# Side-chain swaps in a minibinder against a DUF2505 protein

The target is a DUF2505 domain-containing protein from Myxococcota, and the binder is an 83-residue minibinder. All structures and binding effects described here come from computation, not experiment.

Target sequence: MAKFTLKNIFETDKDTFWAKVFFDEEYNRRLYLEALGFKGYELLELKELPGGVRTRRIRTEPKSEAPAVVTKLIGGDISYTEEGRWDPSTGIWKYTITTSKLSDKISIAGTFWVEPRGDKRIERICENDIQVKIFGVGGTVEGFIEKTTRDSYAKTEAFTNAFIREKGL

Starting design: SSSSEEEELEEELMELVMELIEMLIEKYKEKGDDEYVKKLEKLKEEIEENKNDTDFQEYAKDYLILLVFMYIFLVSSSSSSSQ

Computed backbone of the complex, before any changes:
């Protein structure tokens, strides 16, 4: 089991982040397709519930450099489904990511929120929870996933701040 | 007969797993991030130490799929800036 905290600095305020960045369709599509280099992104569902609660479900398809014969052998490409819930009363986003393969052995979940850090500056604090229950290798794979998550969050921070500047947010 | 075919397939999958790990290590070396390489070398050792265990070989497809995730992370872990 790997539990770790990641932090990012975004050059906007809390309300703008939630209202005009995190839930924005253009932001999310460009985050995955342009900044993270995924080959697919699809919003499956976005709901607004009583009390301003929001839920979202997205499907994403990362690129892979695996040999094509191997991809065929495992039954096709890997995709992710992210599901999450935002509660405006707490400011907390809770999410899970389900993988299209090994979903019974890989568990990815987390929470994040933002804290003001001055004028037009917030810190996003993300607490990640990753489990890989695969014989003999789970801990090493969890450490690998933690490392790649840290690298991905660095790209996310750079893109998010570029998006904020581009949109005048 | 089907048990014999499944056993042969699992052995072939394990050989592929070992070949792919070697290829992955070389690709991550080209990216220049030693932390990924060390983790892959540890993964290779863990698989190698147990590859002849009967229970271990039952997981050959799981390991193959994990390596495909590592190929995905190879693309997303790039820190190179492009023009």
């Amino acid at each position: 089991m790997a539990k770790f905290t990641l932090k990012n600095i975004f050059e906007t305020d809390k309300d703008t982040f939630w209202a005009k960045v995190f839930f924005d369709e253009e932001y999310n599509r460009r985050l995955y397709l342009e900044a993270l280099g995924f080959k697919g992104y699809e919003l499956l569902e976005l709901k607004e519930l009583p009390g301003g609660v929001r839920t979202r479900r997205i499907r994403t398809e990362p690129k892979s450099e695996a040999p094509a014969v191997v991809t065929k052998l495992i039954g096709g490409d890997i995709s992710y489904t992210e599901e999450g819930r935002w509660d405006p009363s707490t400011g907390i986003w809770k999410y899970t990511i389900t993988t299209s393969k090994l979903s019974d052995k890989i568990s990815i979940a987390g929470t994040f929120w933002v804290e003001p850090r001055g004028d037009k500056r917030i810190e996003r604090i993300c607490e990640n929870d990753i489990q890989v229950k695969i014989f003999g290798v789970g801990g090493t794979v969890e450490g690998f996933i933690e490392k790649t998550t840290r690298d991905s969050y660095a790209k996310t921070e750079a893109f998010t701040n570029a998006f904020i500047r581009e949109k005048g947010l | 007969s089907s048990s014999s075919e499944e056993e042969e397939l699992e052995e072939e999958l394990m050989e592929l797993v070992m070949e792919l790990i070697e290829m992955l290590i070389e690709k991550y070396k080209e990216k220049g991030d030693d932390e990924y390489v060390k983790k892959l070398e540890k993964l290779k050792e863990e698989i190698e130490e147990n590859k002849n265990d009967t229970d271990f070989q039952e997981y050959a497809k799981d390991y193959l799929i994990l390596l495909v995730f590592m190929y995905i992370f190879l693309v997303s872990s790039s820190s190179s800036s492009s023009q």

The binder's helix 3 makes most of the contacts, running from target F135 past L102 and I74 to P62. Helix 2 lies along target V137 to D151, helix 1 touches target P67, V70 and F144, and a serine-rich tail reaches target K155. Swaps always refer to the binder. Each variant is made from and compared with the template, the best design so far, which is initially the starting design.

## The helical faces

Variant 1 combines L13M, L16Y, L43Q and F73M. L13 and L16 graze target L73, L43 touches target V137, and F73 meets target F144, I145 and T148. It ranks far worse. M73 keeps those partners, Y16 gains contacts and Q43 adds hydrogen bonds, so the cause is unclear, although glutamine may suit the nonpolar valine poorly.

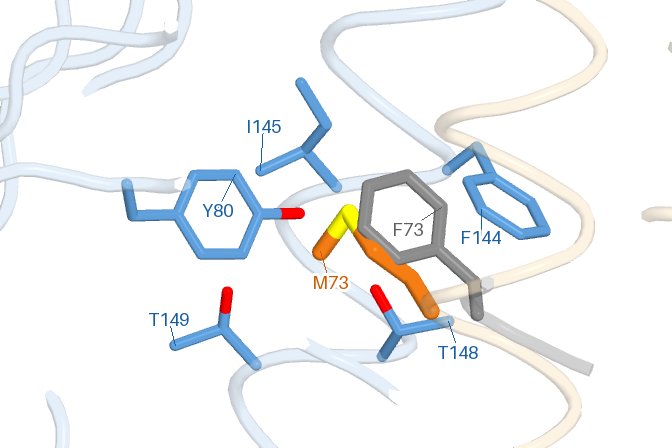
F73M beside target F144, I145 and T148, with the old side chain gray, the new one orange and target residues blue. Dashes in these pictures mark polar contacts in a single prediction; the text counts only contacts that most of the models share.

Variant 2 carries L40M, T54E, K61E and F69M. L40 rests against target F144, F69 sits among target I78, Y80, T99 and I106, and the other two contribute little contact. Computed binding goes down sharply. No reliable binding arrangement emerges, leaving no contacts to interpret.

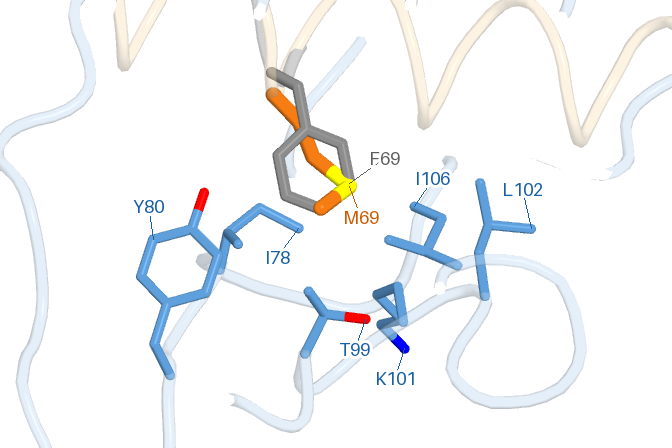
F69M near target I78, Y80, T99 and I106.

Variant 3 introduces Y36W, E46F, Y59H and Y63F. Y36, E46 and Y63 hydrogen-bond to target D151, T140 and the F135 backbone, respectively, while Y59 touches target F135. The set is predicted to weaken binding. Those hydrogen bonds vanish and H59 loses contact, suggesting that nonpolar contact alone does not replace the polar groups.

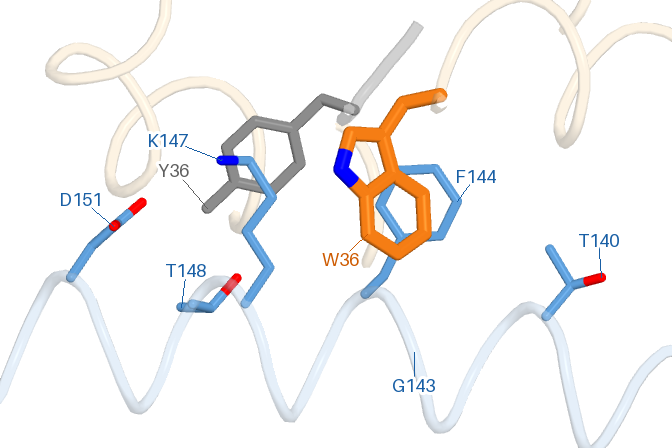
Y36W near target F144, K147, T148 and D151.

## Helix 3 and the tail

Variant 4 makes F69W, M70I, F73Q and S76I. F69 occupies the site by target Y80, M70 and F73 touch target F144, and the S76 backbone bonds to target K155. It ranks worse. W69 and Q73 both hydrogen-bond to target Y80, but W69 leaves target I78 and T99, and I70 leaves target V141. The new bonds may not repay the lost packing.

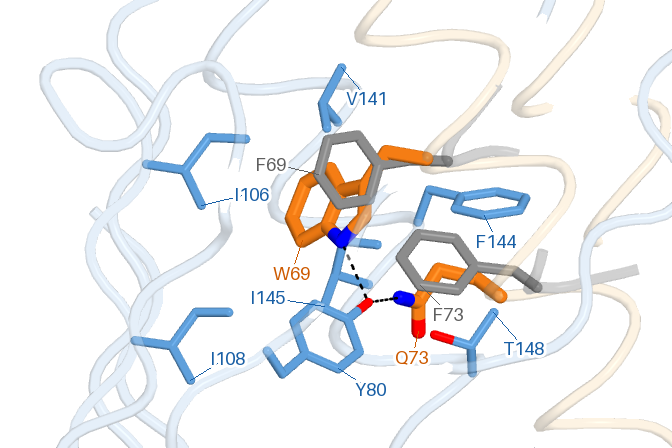
F69W and F73Q with target Y80, I106, F144 and T148.

Variant 5 combines Y63F, I65Y, F73M and L74F. Y63 bonds to the target F135 backbone, I65 meets target I74, K101 and L102, F73 touches target F144, and L74 touches target E65. It is predicted to bind much more weakly. Its placement is too uncertain to reveal why.

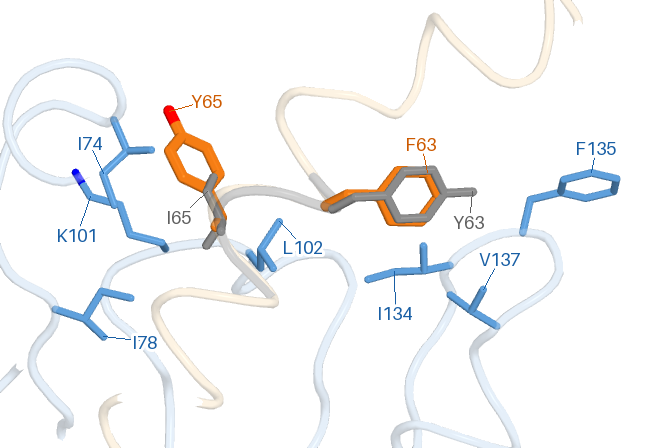
I65Y and Y63F near target I74, L102, I134 and F135.

Variant 6 carries D55E, Y59H, I72N and S80L. D55 and S80 have no stable partners, Y59 touches target F135, and I72 lies against target P62, S64 and I78. It ranks better and becomes the template. E55 and H59 both touch target F135, N72 hydrogen-bonds to the target E65 backbone, and L80 settles among target Y80, I108 and I145. Filling that hydrophobic site and satisfying a backbone group are plausible gains, though neither is tested alone.

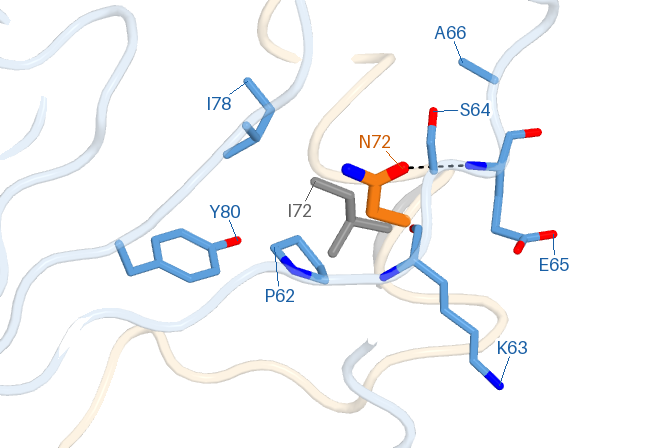
I72N beside target P62, S64, E65 and I78.

Variant 7 introduces L13M, L64P, Y71Q and L80R. L13 grazes target L73, L64 touches target V70 and I74, Y71 covers target E65 to P67, and L80 fills its new site. Computed binding goes down. R80 loses steady contact, Q71 keeps only target E65, and P64 makes only glancing contact. Charge probably suits the hydrophobic site poorly, and proline may disturb helix 3.

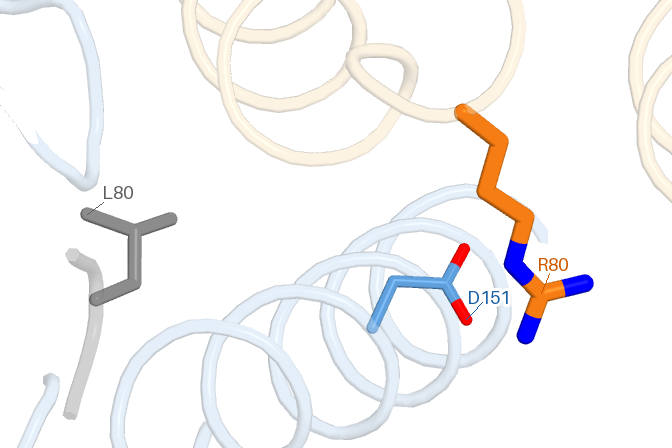
L80R with target D151, with the old binder overlaid on the new pose.

Variant 8 makes D53K, L66I, L67M and F73M. D53 and L67 lack steady partners, L66 touches target L102, I134 and V141, and F73 now meets target F144 and T148. The combination is predicted to strengthen binding and becomes the template. I66 keeps its partners, K53 and M67 gain none, and M73 recovers target I145. Flexible methionine may fit better alongside the binder's L80, but F73M also appeared in variants 1 and 5 and cannot take the credit alone.

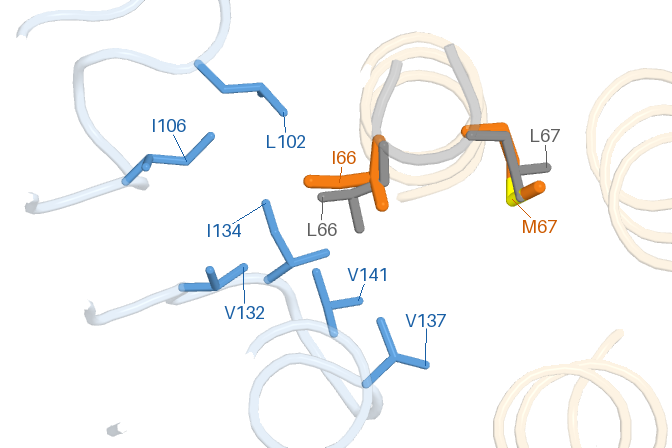
L66I and L67M near target L102, I134 and V141.

Variant 9 combines L43H, F56I, F69M and L74K. L43 touches target V137, F56 target F135 and G136, F69 the site by target Y80, and L74 target E65. It ranks much worse. I56 and K74 lose steady contact, and M69 gives up target T99 and K101. Reduced nonpolar coverage is a likely cause, and lysine forms no salt bridge with target E65.

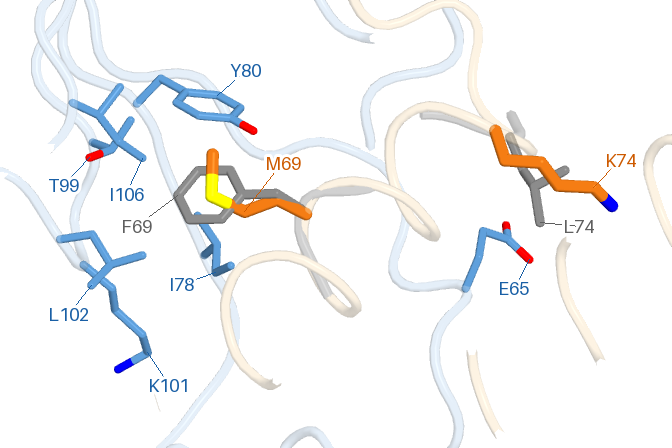
F69M and L74K with target E65, I78, Y80 and T99.

Variant 10 carries D33W, N72R, V75H and L80F. D33 pairs with target K147, N72 bonds to target E65 and D77, V75 touches target K63 and E65, and L80 sits by target I108. The set is predicted to be damaging. W33 loses its salt bridge, yet R72 forms one with target D77, H75 bonds to target E65, and F80 adds target I106. These contacts do not readily explain the decline.

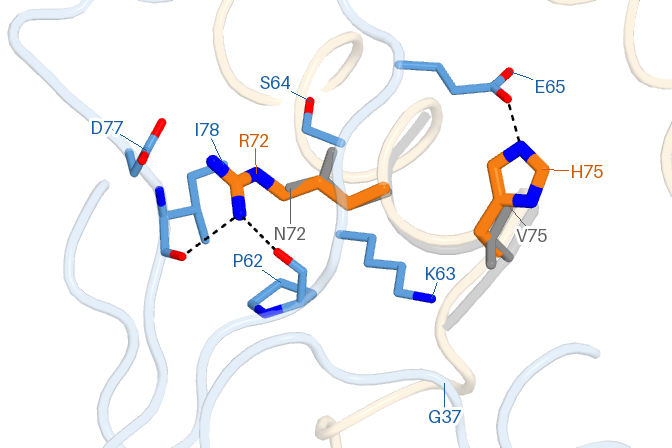
N72R and V75H near target P62, K63, E65 and D77.

Variant 11 introduces Y36W, S76L, S79K and S82K. Y36 bonds to target D151, S76 to the target G37 and K63 backbone, and S82 to target E82 and W93; S79 has no steady partner. Computed binding goes down steeply. L76 finds nonpolar neighbors, but those hydrogen bonds disappear and neither lysine engages. Small hydroxyl side chains probably help seat the tail.

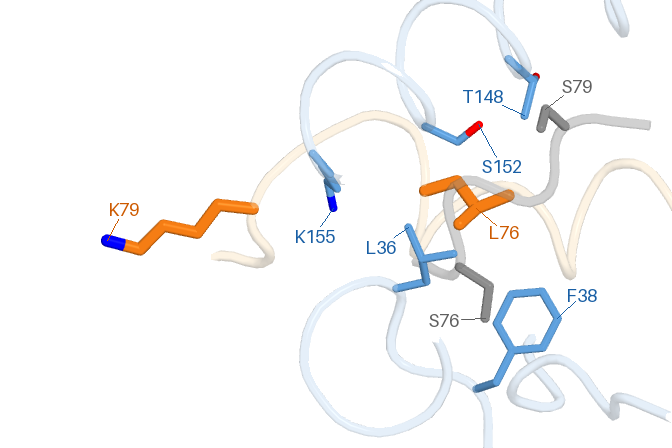
S76L and S79K near target L36, F38 and S152, with the old binder overlaid on the new pose.

## The flanks of helices 2 and 3

Variant 12 makes E35K, L40R, L43V and L64A. E35 forms a salt bridge with target K147, L40 touches target F144, L43 target V137, and L64 target V70, L73 and I74. It is predicted to bind far more weakly. K35 disengages, V43 shifts to target T140, and A64 only brushes target I74, while R40 keeps its partner. Charge reversal and shortened hydrophobic side chains may both contribute.

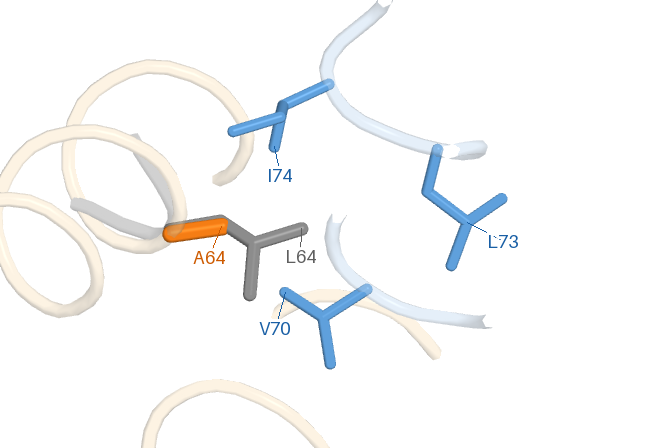
L64A opposite target V70, L73 and I74.

Variant 13 combines E55L, K61L, D62E and L80I. E55 touches target F135, K61 grazes target L73, D62 pairs with target K105, and L80 fills the site by target I108. The swaps are predicted to be tolerated: the ranking is about level, and the template stays. L55 still touches target F135, E62 retains the salt bridge, and I80 trades target I145 for I97 and T99. Preserving the main interactions probably explains the tolerance.

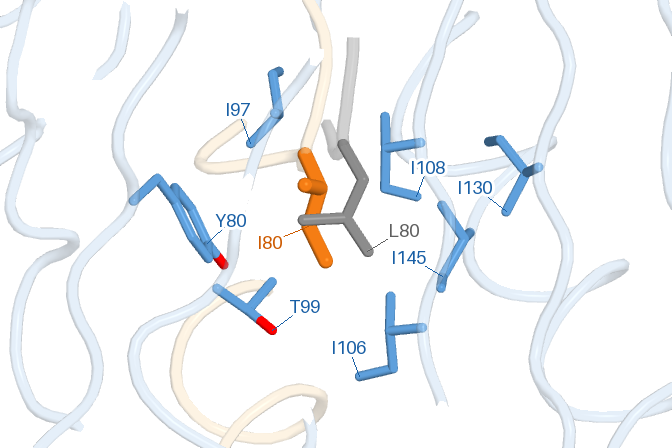
L80I among target Y80, I97, T99 and I108.

Variant 14 carries L43R, E46K, D62N and Y71H. The old residues engage target V137, T140, K105 and E65 to P67, respectively. It ranks far worse. R43 moves to target T140, K46 and H71 lose steady contact, and N62 keeps only target L102. The contrast with D62E suggests that negative charge matters here, though other losses accompany it.

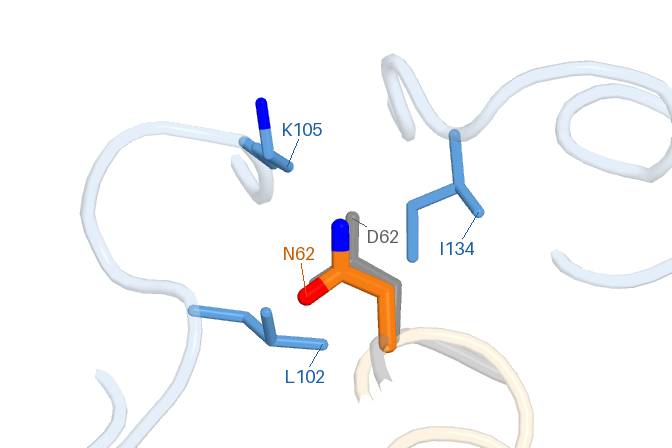
D62N beside target L102, K105 and I134.

Variant 15 introduces E46K, I65F, M70W and S76D. E46 bonds to target T140, I65 meets target I74, K101 and L102, M70 touches target F144, and S76 bonds to the target backbone. Computed binding goes down markedly. Both aromatic rings gain contacts, but K46 switches to target G136, and D76 loses the serine's hydrogen bonds and approaches target E65. Charge repulsion and crowding are possible causes.

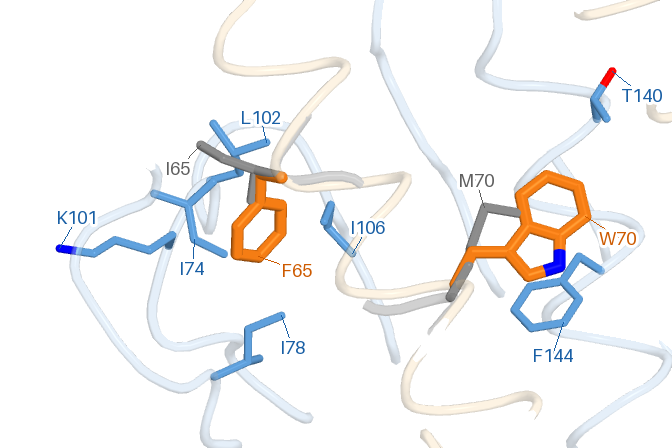
I65F and M70W near target I74, L102, T140 and F144.

Variant 16 makes Y36W, V68T, F69M and S76L. Y36 and S76 supply hydrogen bonds to target D151 and the target backbone, V68 touches target A66, I74 and I78, and F69 adjoins target Y80. It ranks worse. The binder shifts, those bonds break, T68 leaves target A66, and M69 leaves target Y80. Lost anchoring may explain the movement.

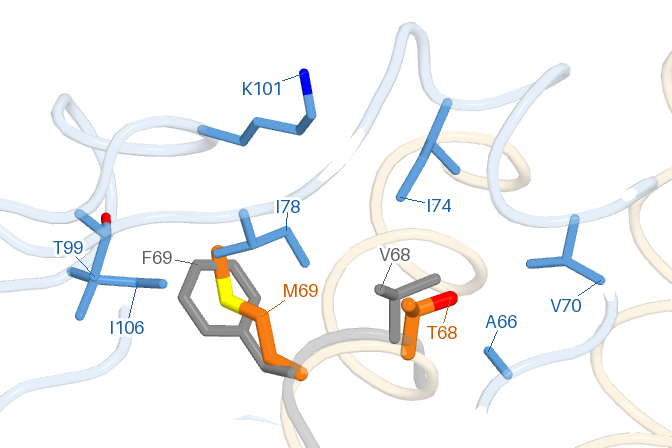
F69M and V68T with target A66, I74, I78 and T99.

Variant 17 combines E35R, L43R, E46R and E55L. The old residues engage target K147, V137, T140 and F135, respectively. The set is predicted to weaken binding greatly. R35 and R46 disengage, and R43 leaves target V137 to bond with T140. L55 keeps its contact and was tolerated in variant 13, which points to the arginines.

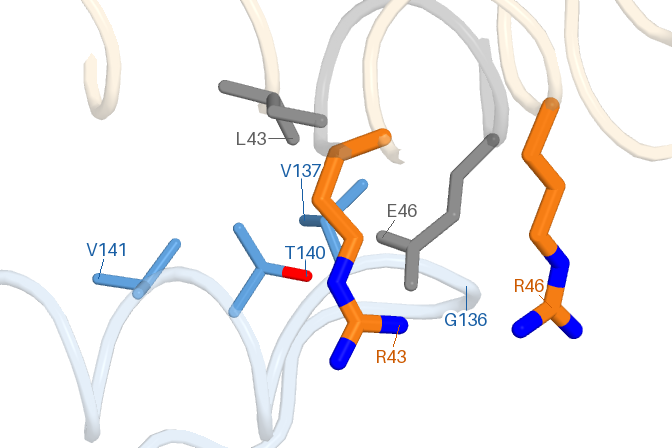
L43R and E46R near target G136, V137 and T140.

## What the target favors

The best design is variant 8, which ranks better than the start and has a confidently predicted interface. It carries D53K, D55E, Y59H, L66I, L67M, I72N, F73M and S80L.

Final sequence: SSSSEEEELEEELMELVMELIEMLIEKYKEKGDDEYVKKLEKLKEEIEENKNKTEFQEHAKDYLIIMVFMYNMLVSSSSLSSQ

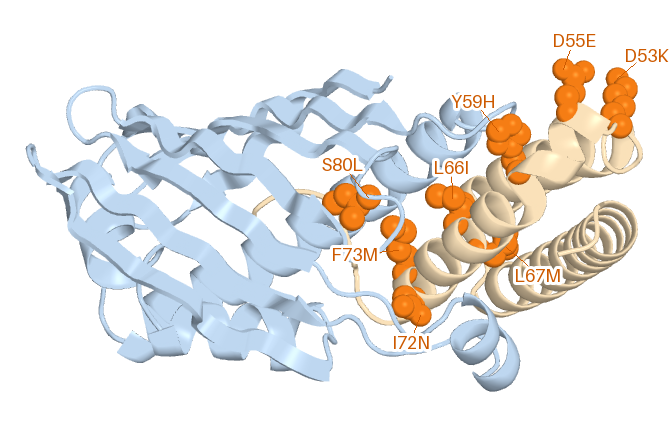
The final complex, with the target pale blue, the binder pale orange and side chains that differ from the start as orange spheres.

Because every variant changes several residues, preferences at single positions remain inferences. The predictions favor a hydrophobic helix 3, with L64, I65 and V68 around target I74, I66 by target L102, F69 against target I78 and Y80, and M70 and M73 on target F144. They also favor L43 at target V137, Y71 over target P67, and leucine or isoleucine at binder position 80, near target I108.

Around this core, the predictions favor acidic side chains at binder positions 35 and 62, facing target K147 and K105. Hydrogen-bonding groups belong at binder Y36, E46, Y63, N72, S76 and S82.

The changes to avoid are positive charges at binder positions 35, 43 and 46, shortening or proline at 64, replacing F69, and losing the hydroxyls of Y36, Y63 or the anchoring serines. Added bulk and extra contacts do not by themselves raise computed binding.